Researcher: The target is a putative spliceosomal U5 snRNP-specific protein from Trypanosoma.

Target sequence: MTELTRLHSAWDVDRHIVLEGEKLVLIRFSHYGEATEQEEDMAHTLSTRQIDEVLVALAPKVRKYCTIYVVSTLEVPEFNVMYELGHSREPFAVMFFYRNAHIRVDVGTGNNNKINFVVSEDELLSIADAAYRAGRSGKTIAYSEKKFTTAAVRR

Starting minibinder: KNYSPEVQAKLAELKGERQAIADKVQAKAKKVYKAGGSLDLEKERQKIIKLFEVLDKVEAKIEAVAAQ

Predicted complex (target, then binder):
């Protein structure tokens, strides 16, 4: 059983993004769940646990081309302004990096910077594959065949 | 925690050193990933690893000063 690797400082995050020259780097940011002091939003806490369960299931399937990390936006706040993280409007953010570049993914929602809603394992596999292919091609934006409605994002 | 003026100054100095090293890491990373096959990528990657080792030492100093 694969457990998700947690990163604990901005420099540890940068180290893993900068030094991974072969694989896509997937990072899930959140301040809900066991890594946070405050669980005032149970829906967001449940959503964070749900995406983490998806990531645990995904990890062995993508291990040859993707490495997965989780980060607390309270413990590591340095990326919050840059990526609009750590606020109460979303339960988590899943982001992709390849060779030190942020890879945006167009999933049809209008927010290409992050996935901040629960998706299935198969959906996330498709999104990660698109991000990896884009990064391998020297691009910083990928277009996912899987598209989501505005209603799904708002949940 | 409120720090003395001496501790605050030392923390600011160490944080400045940390930022300078982080800037070098980013500059070198840009060269490594832009260059493709024109550089010895593993040799240049090792240089970046050494910069992160220096960063680790500066972080340890910051933690030690902050614990005073």
């Amino acid at each position: 059983m694969t457990e998700l690797t947690r990163l604990h400082s901005a420099w540890d995050v940068d180290r893993h993004i900068v030094l991974e020259g072969e694989k896509l780097v997937l990072i899930r940011f959140s301040h809900y769940g066991e890594a946070t002091e405050q669980e005032e939003d149970m829906a967001h806490t449940l959503s964070t646990r749900q995406i983490d369960e998806v990531l645990v299931a995904l990890a062995p399937k993508v291990r040859k081309y993707c490495t997965i990390y989780v980060v607390s936006t309270l413990e590591v706040p340095e990326f919050n302004v840059m990526y609009e993280l750590g606020h109460s409007r979303e339960p988590f953010a899943v982001m992709f990096f390849y060779r030190n570049a942020h890879i945006r993914v167009d999933v049809g929602t209008g927010n290409n910077n992050k996935i901040n809603f629960v998706v299935s394992e198969d959906e996330l596999l498709s999104i990660a594959d698109a991000a990896y292919r884009a990064g391998r091609s020297g691009k910083t934006i990928a277009y996912s065949e899987k598209k989501f409605t505005t209603a799904a994002v708002r949940r | 925690k409120n720090y003395s003026p001496e501790v605050q100054a030392k923390l600011a100095e160490l944080k400045g050193e940390r930022q300078a090293i982080a800037d070098k890491v980013q500059a070198k990373a840009k060269k490594v990933y832009k260059a493709g096959g024109s550089l010895d990528l593993e040799k240049e990657r090792q240089k970046i690893i050494k910069l992160f080792e220096v960063l680790d030492k500066v972080e340890a100093k910051i933690e030690a000063v902050a614990a005073q």

Modeller: However plausible they seem, all structures and outcomes here are computed, not measured.

Researcher: The first round changes the binder's valine 25 to glycine, tyrosine 33 to phenylalanine and phenylalanine 52 to tyrosine. How does binding compare with the start?

Modeller: It is predicted to be worse, with no reliable pose. In the starting design, Val25 touches the target's Val18, Tyr33 hydrogen-bonds to that residue's backbone, and Phe52 lies against the target's Asp14, Arg15, Val18 and Leu19. Glycine removes packing and tends to weaken helices, while the other replacements remove and add a hydroxyl. Any could be responsible.

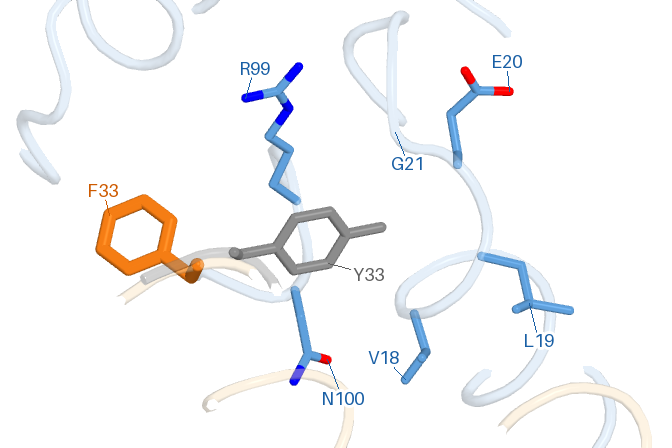
Tyrosine 33 to phenylalanine, overlaid on the earlier pose near target Val18, Gly21, Arg99 and Asn100, with the old side chain gray, the new orange and the target blue. Each close-up shows one of several predicted models, with close polar atoms joined by dashes; the text counts only contacts that most of the models share.

Researcher: Rate glutamine 26 to tyrosine, phenylalanine 52 to tryptophan and glutamate 59 to leucine for affinity.

Modeller: Strongly negative, by prediction, and the binder's placement becomes uncertain. Gln26, on the binder's first helix, originally hydrogen-bonds to the target's Asn100, while Glu59, on the second, rests against the target's Trp11. Larger rings at 26 and 52 may crowd the interface, but the effects cannot be separated.

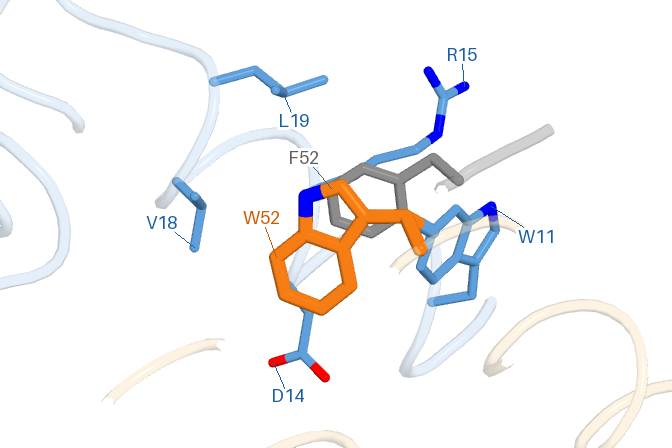
Phenylalanine 52 to tryptophan, beside target Trp11, Asp14, Arg15, Val18 and Leu19.

Researcher: What is the expected outcome of tyrosine 33 to phenylalanine alone?

Modeller: Diminished predicted binding, without a dependable pose. Tyr33 lies against the target's Gly21, Arg99 and Asn100 and hydrogen-bonds to the Val18 backbone. Phenylalanine keeps the ring but lacks the hydroxyl, so that polar group probably helps position the binder.

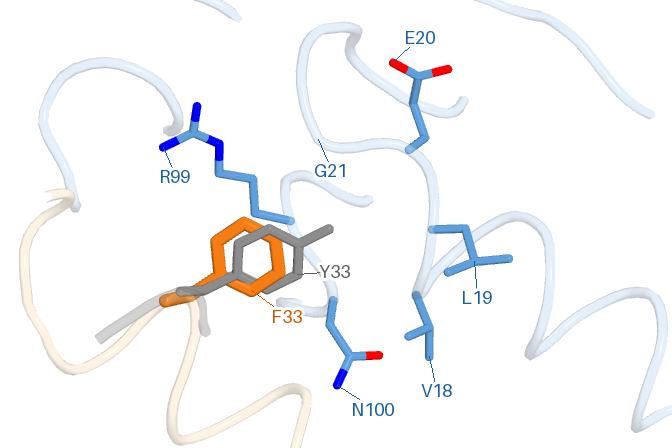
Tyrosine 33 to phenylalanine, overlaid on the earlier pose near target Val18, Gly21, Arg99 and Asn100.

Researcher: Tell me plainly whether lysine 34 to glutamate helps or harms.

Modeller: It helps in the model, and this becomes the best design so far. Neither residue makes a lasting target contact from this first-helix position, so the contacts don't explain the gain. Reversing the charge might act over a longer range.

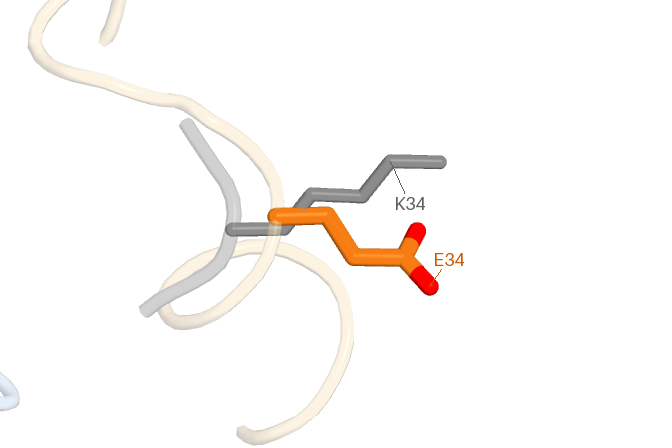
Lysine 34 to glutamate, with the old binder overlaid on the new pose and no target residue close enough to draw.

Researcher: With arginine 45 to glutamate added, is binding tightened or loosened?

Modeller: Loosened, by the look of the prediction, so Arg45 stays. From the second helix, it hydrogen-bonds to the target's Val18 backbone and touches Arg99 and Asn100. Glutamate removes the like-charge pairing with Arg99 but cannot donate that hydrogen bond, and it only grazes the target's Leu19. The binder shifts, bringing its Tyr33 against Val18. Here the lost contacts seem to outweigh any relief from repulsion.

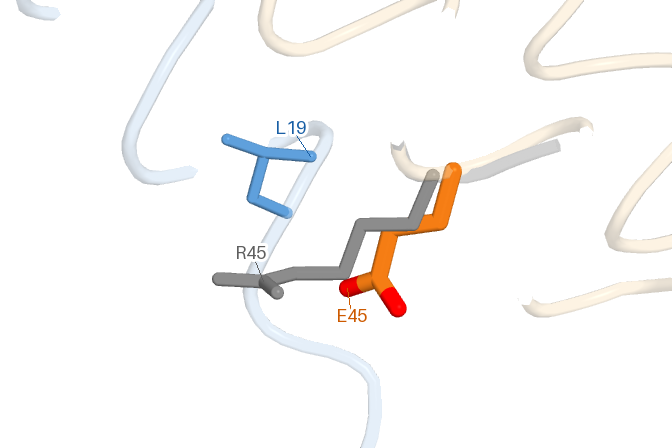
Arginine 45 to glutamate near target Leu19, with the old binder overlaid on the new pose.

Researcher: Following phenylalanine 52 to leucine, how does the binder compare with the best design so far?

Modeller: Its predicted binding is much worse, and no convincing pose emerges. Phe52 covers Asp14, Arg15 and Val18 on a target helix. Leucine is also hydrophobic, but smaller and branched, which suggests this surface needs a broad, flat ring.

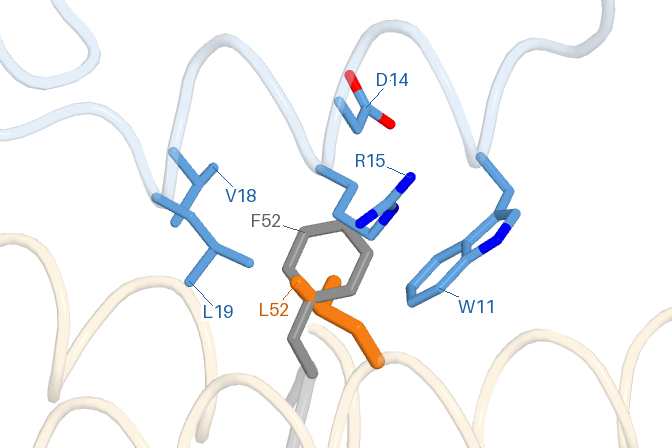
Phenylalanine 52 to leucine, beside target Trp11, Asp14, Arg15, Val18 and Leu19.

Researcher: How would you rate lysine 30 to threonine, glutamate 42 to aspartate and phenylalanine 52 to leucine together?

Modeller: Very negative for predicted affinity, with the placement unresolved. The binder's Lys30 lies against the target's Met82, and its Glu42 forms a salt bridge with the target's Arg99. Shorter side chains may not reach those partners. However, Leu52 causes a large drop by itself, so this says little about the other two.

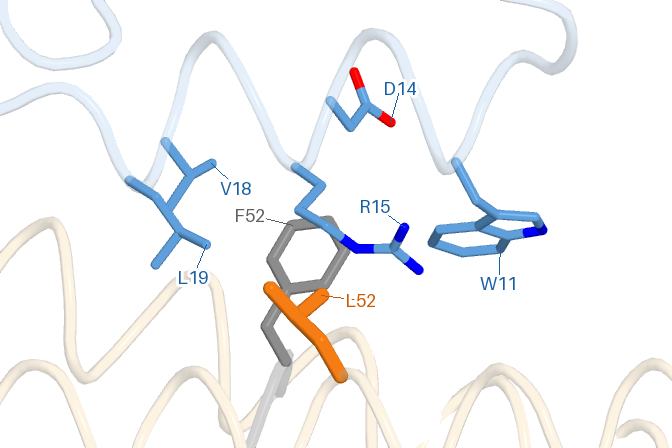
Phenylalanine 52 to leucine, one of the combined replacements, near target Asp14, Arg15 and Val18.

Researcher: What should I expect from glutamine 26 to histidine?

Modeller: Improved binding is predicted, making this the best design so far. By this stage Gln26 simply touches the target's Phe79. Histidine keeps that contact, adds packing against the target's Asp14 and Glu78, and hydrogen-bonds to Asp14 and the Glu78 backbone. A compact ring with polar nitrogens seems well suited to a spot that is both acidic and aromatic.

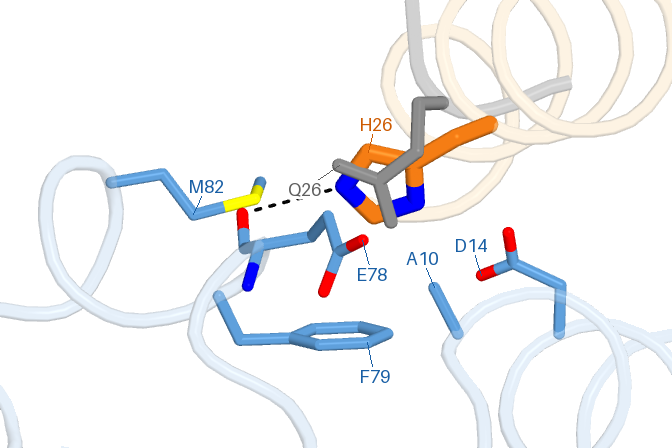
Glutamine 26 to histidine, among target Asp14, Glu78, Phe79 and Met82.

Researcher: Do valine 32 to leucine, arginine 45 to glutamate and glutamate 59 to glutamine together help or harm?

Modeller: They help predicted binding, and all three carry forward in the best design so far. Leu32 touches the target's Asn100, as valine does. Glu45 gives up arginine's hydrogen bond to the target's Val18 backbone and only brushes Val18 and Asn100. Gln59 loses a faint contact with the target's Trp11. These contacts don't account for the gain, and no single replacement earns the credit. Since Glu45 alone is unfavorable earlier, its effect may depend on the surrounding sequence.

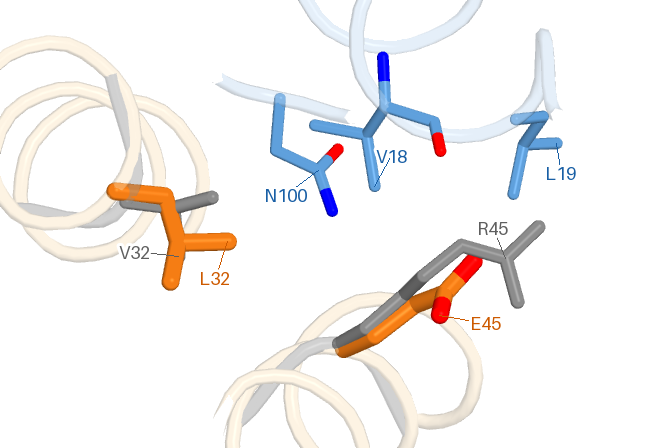
Arginine 45 to glutamate and valine 32 to leucine, near target Val18, Leu19 and Asn100.

Researcher: Does lysine 30 to glutamate tighten or loosen binding?

Modeller: It loosens it greatly in the prediction. Lys30 rests on the target's Met82, whereas glutamate merely skims Asn100. The binder slides, with its Ala29 and Tyr33 gaining contacts around the target's Val18 and Gly21. Meanwhile its Ala22 leaves the target's Trp11, and its Val25 and His26 stop packing against Asp14. The cost probably comes from this wider rearrangement.

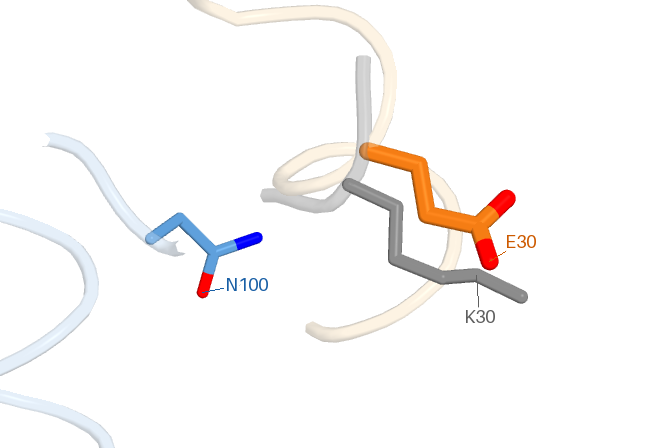
Lysine 30 to glutamate near target Asn100, with the old binder overlaid on the new pose.

Researcher: After aspartate 56 to serine, how does binding compare with the best design so far?

Modeller: It is computed to be far worse. Asp56, on the second helix, forms a salt bridge with the target's Arg15. Uncharged serine instead touches the target's Trp11, with the binder in a different pose. The charge pair may hold the two helices in register.

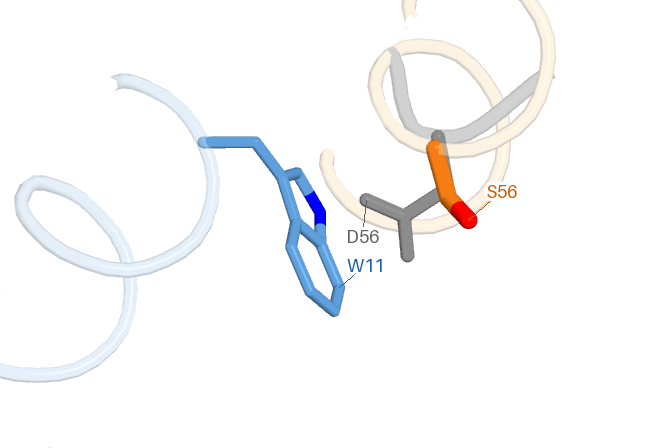
Aspartate 56 to serine near target Trp11, with the old binder overlaid on the new pose.

Researcher: Is histidine 26 to methionine positive, negative or null for affinity?

Modeller: Sharply negative, the model suggests. Methionine cannot reproduce histidine's hydrogen bonds to the target's Asp14 and Glu78, and makes only glancing contact with Asp14. The binder moves much as it does with Glu30: its Ala29 and Tyr33 gain contacts around the target's Val18, while its Arg18 and Ala22 leave Trp11. His26 appears to keep the first helix seated.

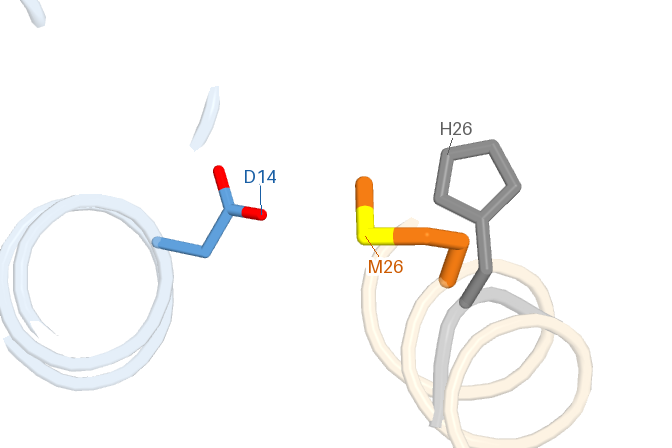
Histidine 26 to methionine near target Asp14, with the old binder overlaid on the new pose.

Researcher: What outcome is expected for aspartate 56 to asparagine?

Modeller: Greatly diminished predicted binding, with no trustworthy pose. Asparagine is nearly the same size and can still hydrogen-bond, but cannot form a salt bridge with the target's Arg15. That points to charge as the important property.

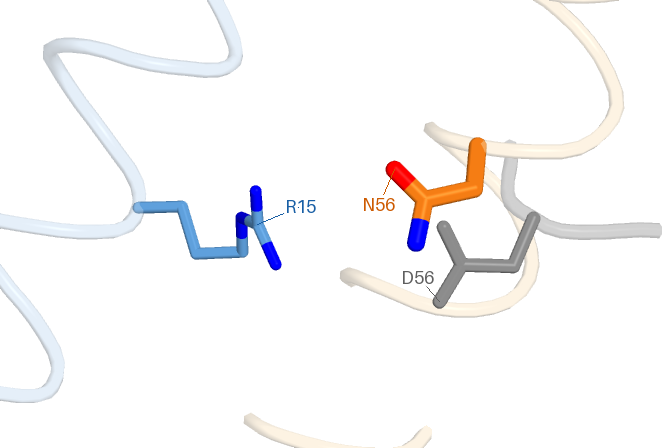
Aspartate 56 to asparagine, beside target Arg15.

Researcher: Plainly, do alanine 22 to glycine, lysine 30 to glutamate and glutamine 59 to glutamate help or harm?

Modeller: Neither, really: predicted binding is about the same, so they are not kept. Gly22 retains little of alanine's contact with the target's Trp11, and Glu59 regains a faint one. The binder's Gln19 meets Trp11 as Phe52 leaves it, its Tyr33 reaches the target's Phe79, and its Asp23 nears the like-charged Glu78. Glu30 now rests on the target's Met82, as lysine does. The accompanying replacements apparently offset its earlier penalty, so a positive charge at 30 is not essential.

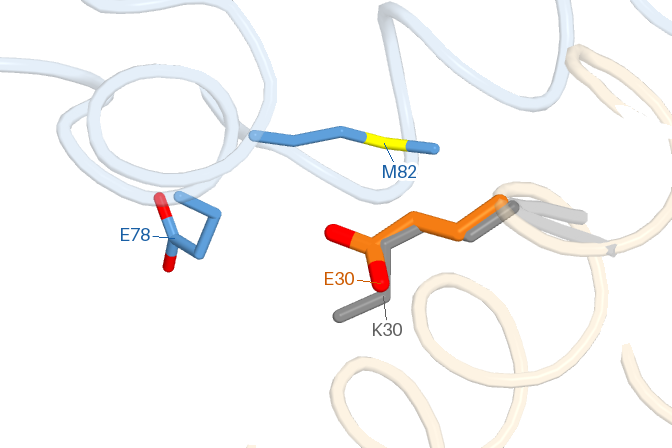
Lysine 30 to glutamate, near target Glu78 and Met82.

Researcher: With phenylalanine 52 to serine, is binding tighter or looser?

Modeller: Far looser, as modelled, and the binder finds no settled position. In the best design so far, Phe52 spans the target's Trp11, Asp14 and Arg15. Small, polar serine presumably leaves that surface uncovered, which fits the leucine result.

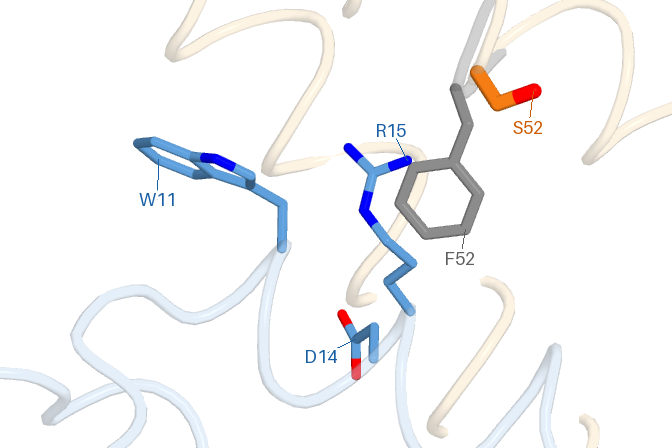
Phenylalanine 52 to serine, overlaid on the earlier pose beside target Trp11, Asp14 and Arg15.

Researcher: How does histidine 26 to leucine compare with the best design so far?

Modeller: It is predicted to bind much worse, with no credible pose. Leucine might suit the target's Phe79, but offers no side-chain hydrogen bonds to Asp14 or Glu78. As with methionine, hydrophobic bulk alone seems insufficient.

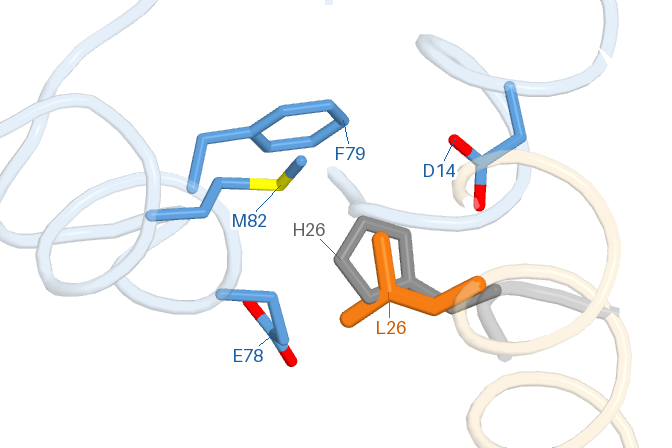
Histidine 26 to leucine, overlaid on the earlier pose among target Asp14, Glu78, Phe79 and Met82.

Researcher: Rate aspartate 56 to valine for affinity.

Modeller: Heavily negative in the prediction, and the pose is uncertain. Valine offers the target's Arg15 no charge partner, and its branching suits helices poorly. The missing charge is the likelier cause, since serine and asparagine share it.

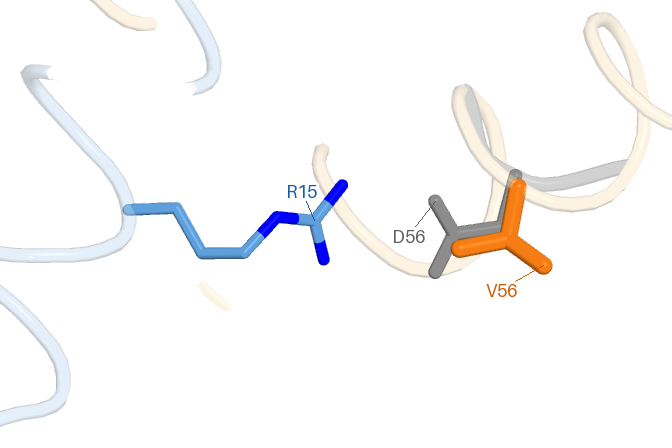
Aspartate 56 to valine, overlaid on the earlier pose beside target Arg15.

Researcher: What is expected from arginine 18 to tyrosine, tyrosine 33 to histidine and glutamate 45 to serine?

Modeller: Much weaker predicted binding, without a well-defined pose. The binder's Arg18 lies against the target's Trp11, while Glu45 has only marginal contacts. Tyr33 by now hydrogen-bonds to the target's Asp14, nestles against Ile17 and Phe97, and makes backbone hydrogen bonds with Asn100 and His102. The shorter histidine may not span that site, though the other replacements could contribute.

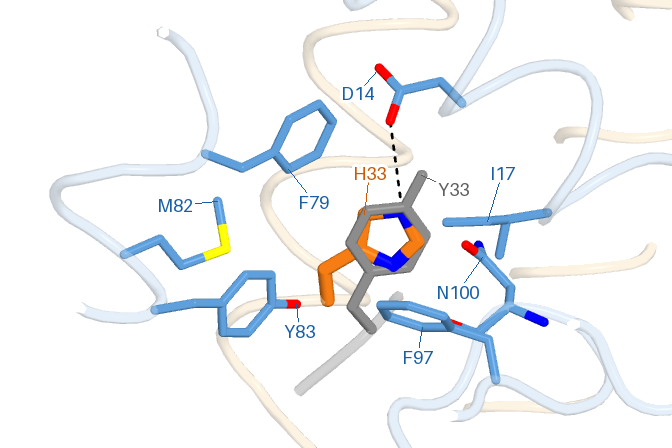
Tyrosine 33 to histidine, among target Asp14, Ile17, Phe79, Phe97 and Asn100.

Researcher: Which design is best overall?

Modeller: The one from round nine, carrying glutamine 26 to histidine, valine 32 to leucine, lysine 34 to glutamate, arginine 45 to glutamate and glutamate 59 to glutamine. It is predicted to bind far better than the start, with a confidently modelled interface.

Final sequence: KNYSPEVQAKLAELKGERQAIADKVHAKAKKLYEAGGSLDLEKEEQKIIKLFEVLDKVQAKIEAVAAQ

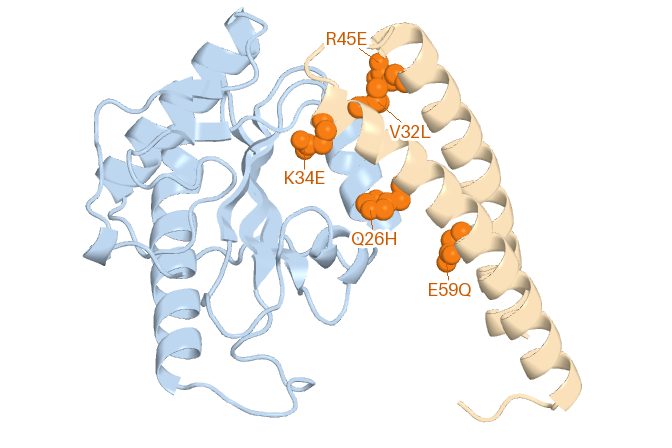
The final complex, with the target pale blue, the binder pale orange and side chains that differ from the start as orange spheres.

Researcher: What does this target want from a binder?

Modeller: The predictions favor a small hydrogen-bonding ring, His26, between the target's Asp14, Glu78 and Phe79. They favor Tyr33, whose hydroxyl can reach Asp14, a flat aromatic Phe52 over Trp11, Asp14 and Arg15, and a negative Asp56 opposite Arg15. Glu34, initially without steady contacts, ends up hydrogen-bonded to the target's Tyr83 and His102. Supporting packing comes from the binder's Arg18, Ala22 and Leu55 on Trp11, and its Ile48 and Ile49 on Val18 and Leu19.

They disfavor purely hydrophobic side chains at 26, losing the hydroxyl at 33, shrinking 52 and neutralizing 56. Glutamate at 30 or 45 is unfavorable alone but tolerated in the combinations tried, so it is best judged in context.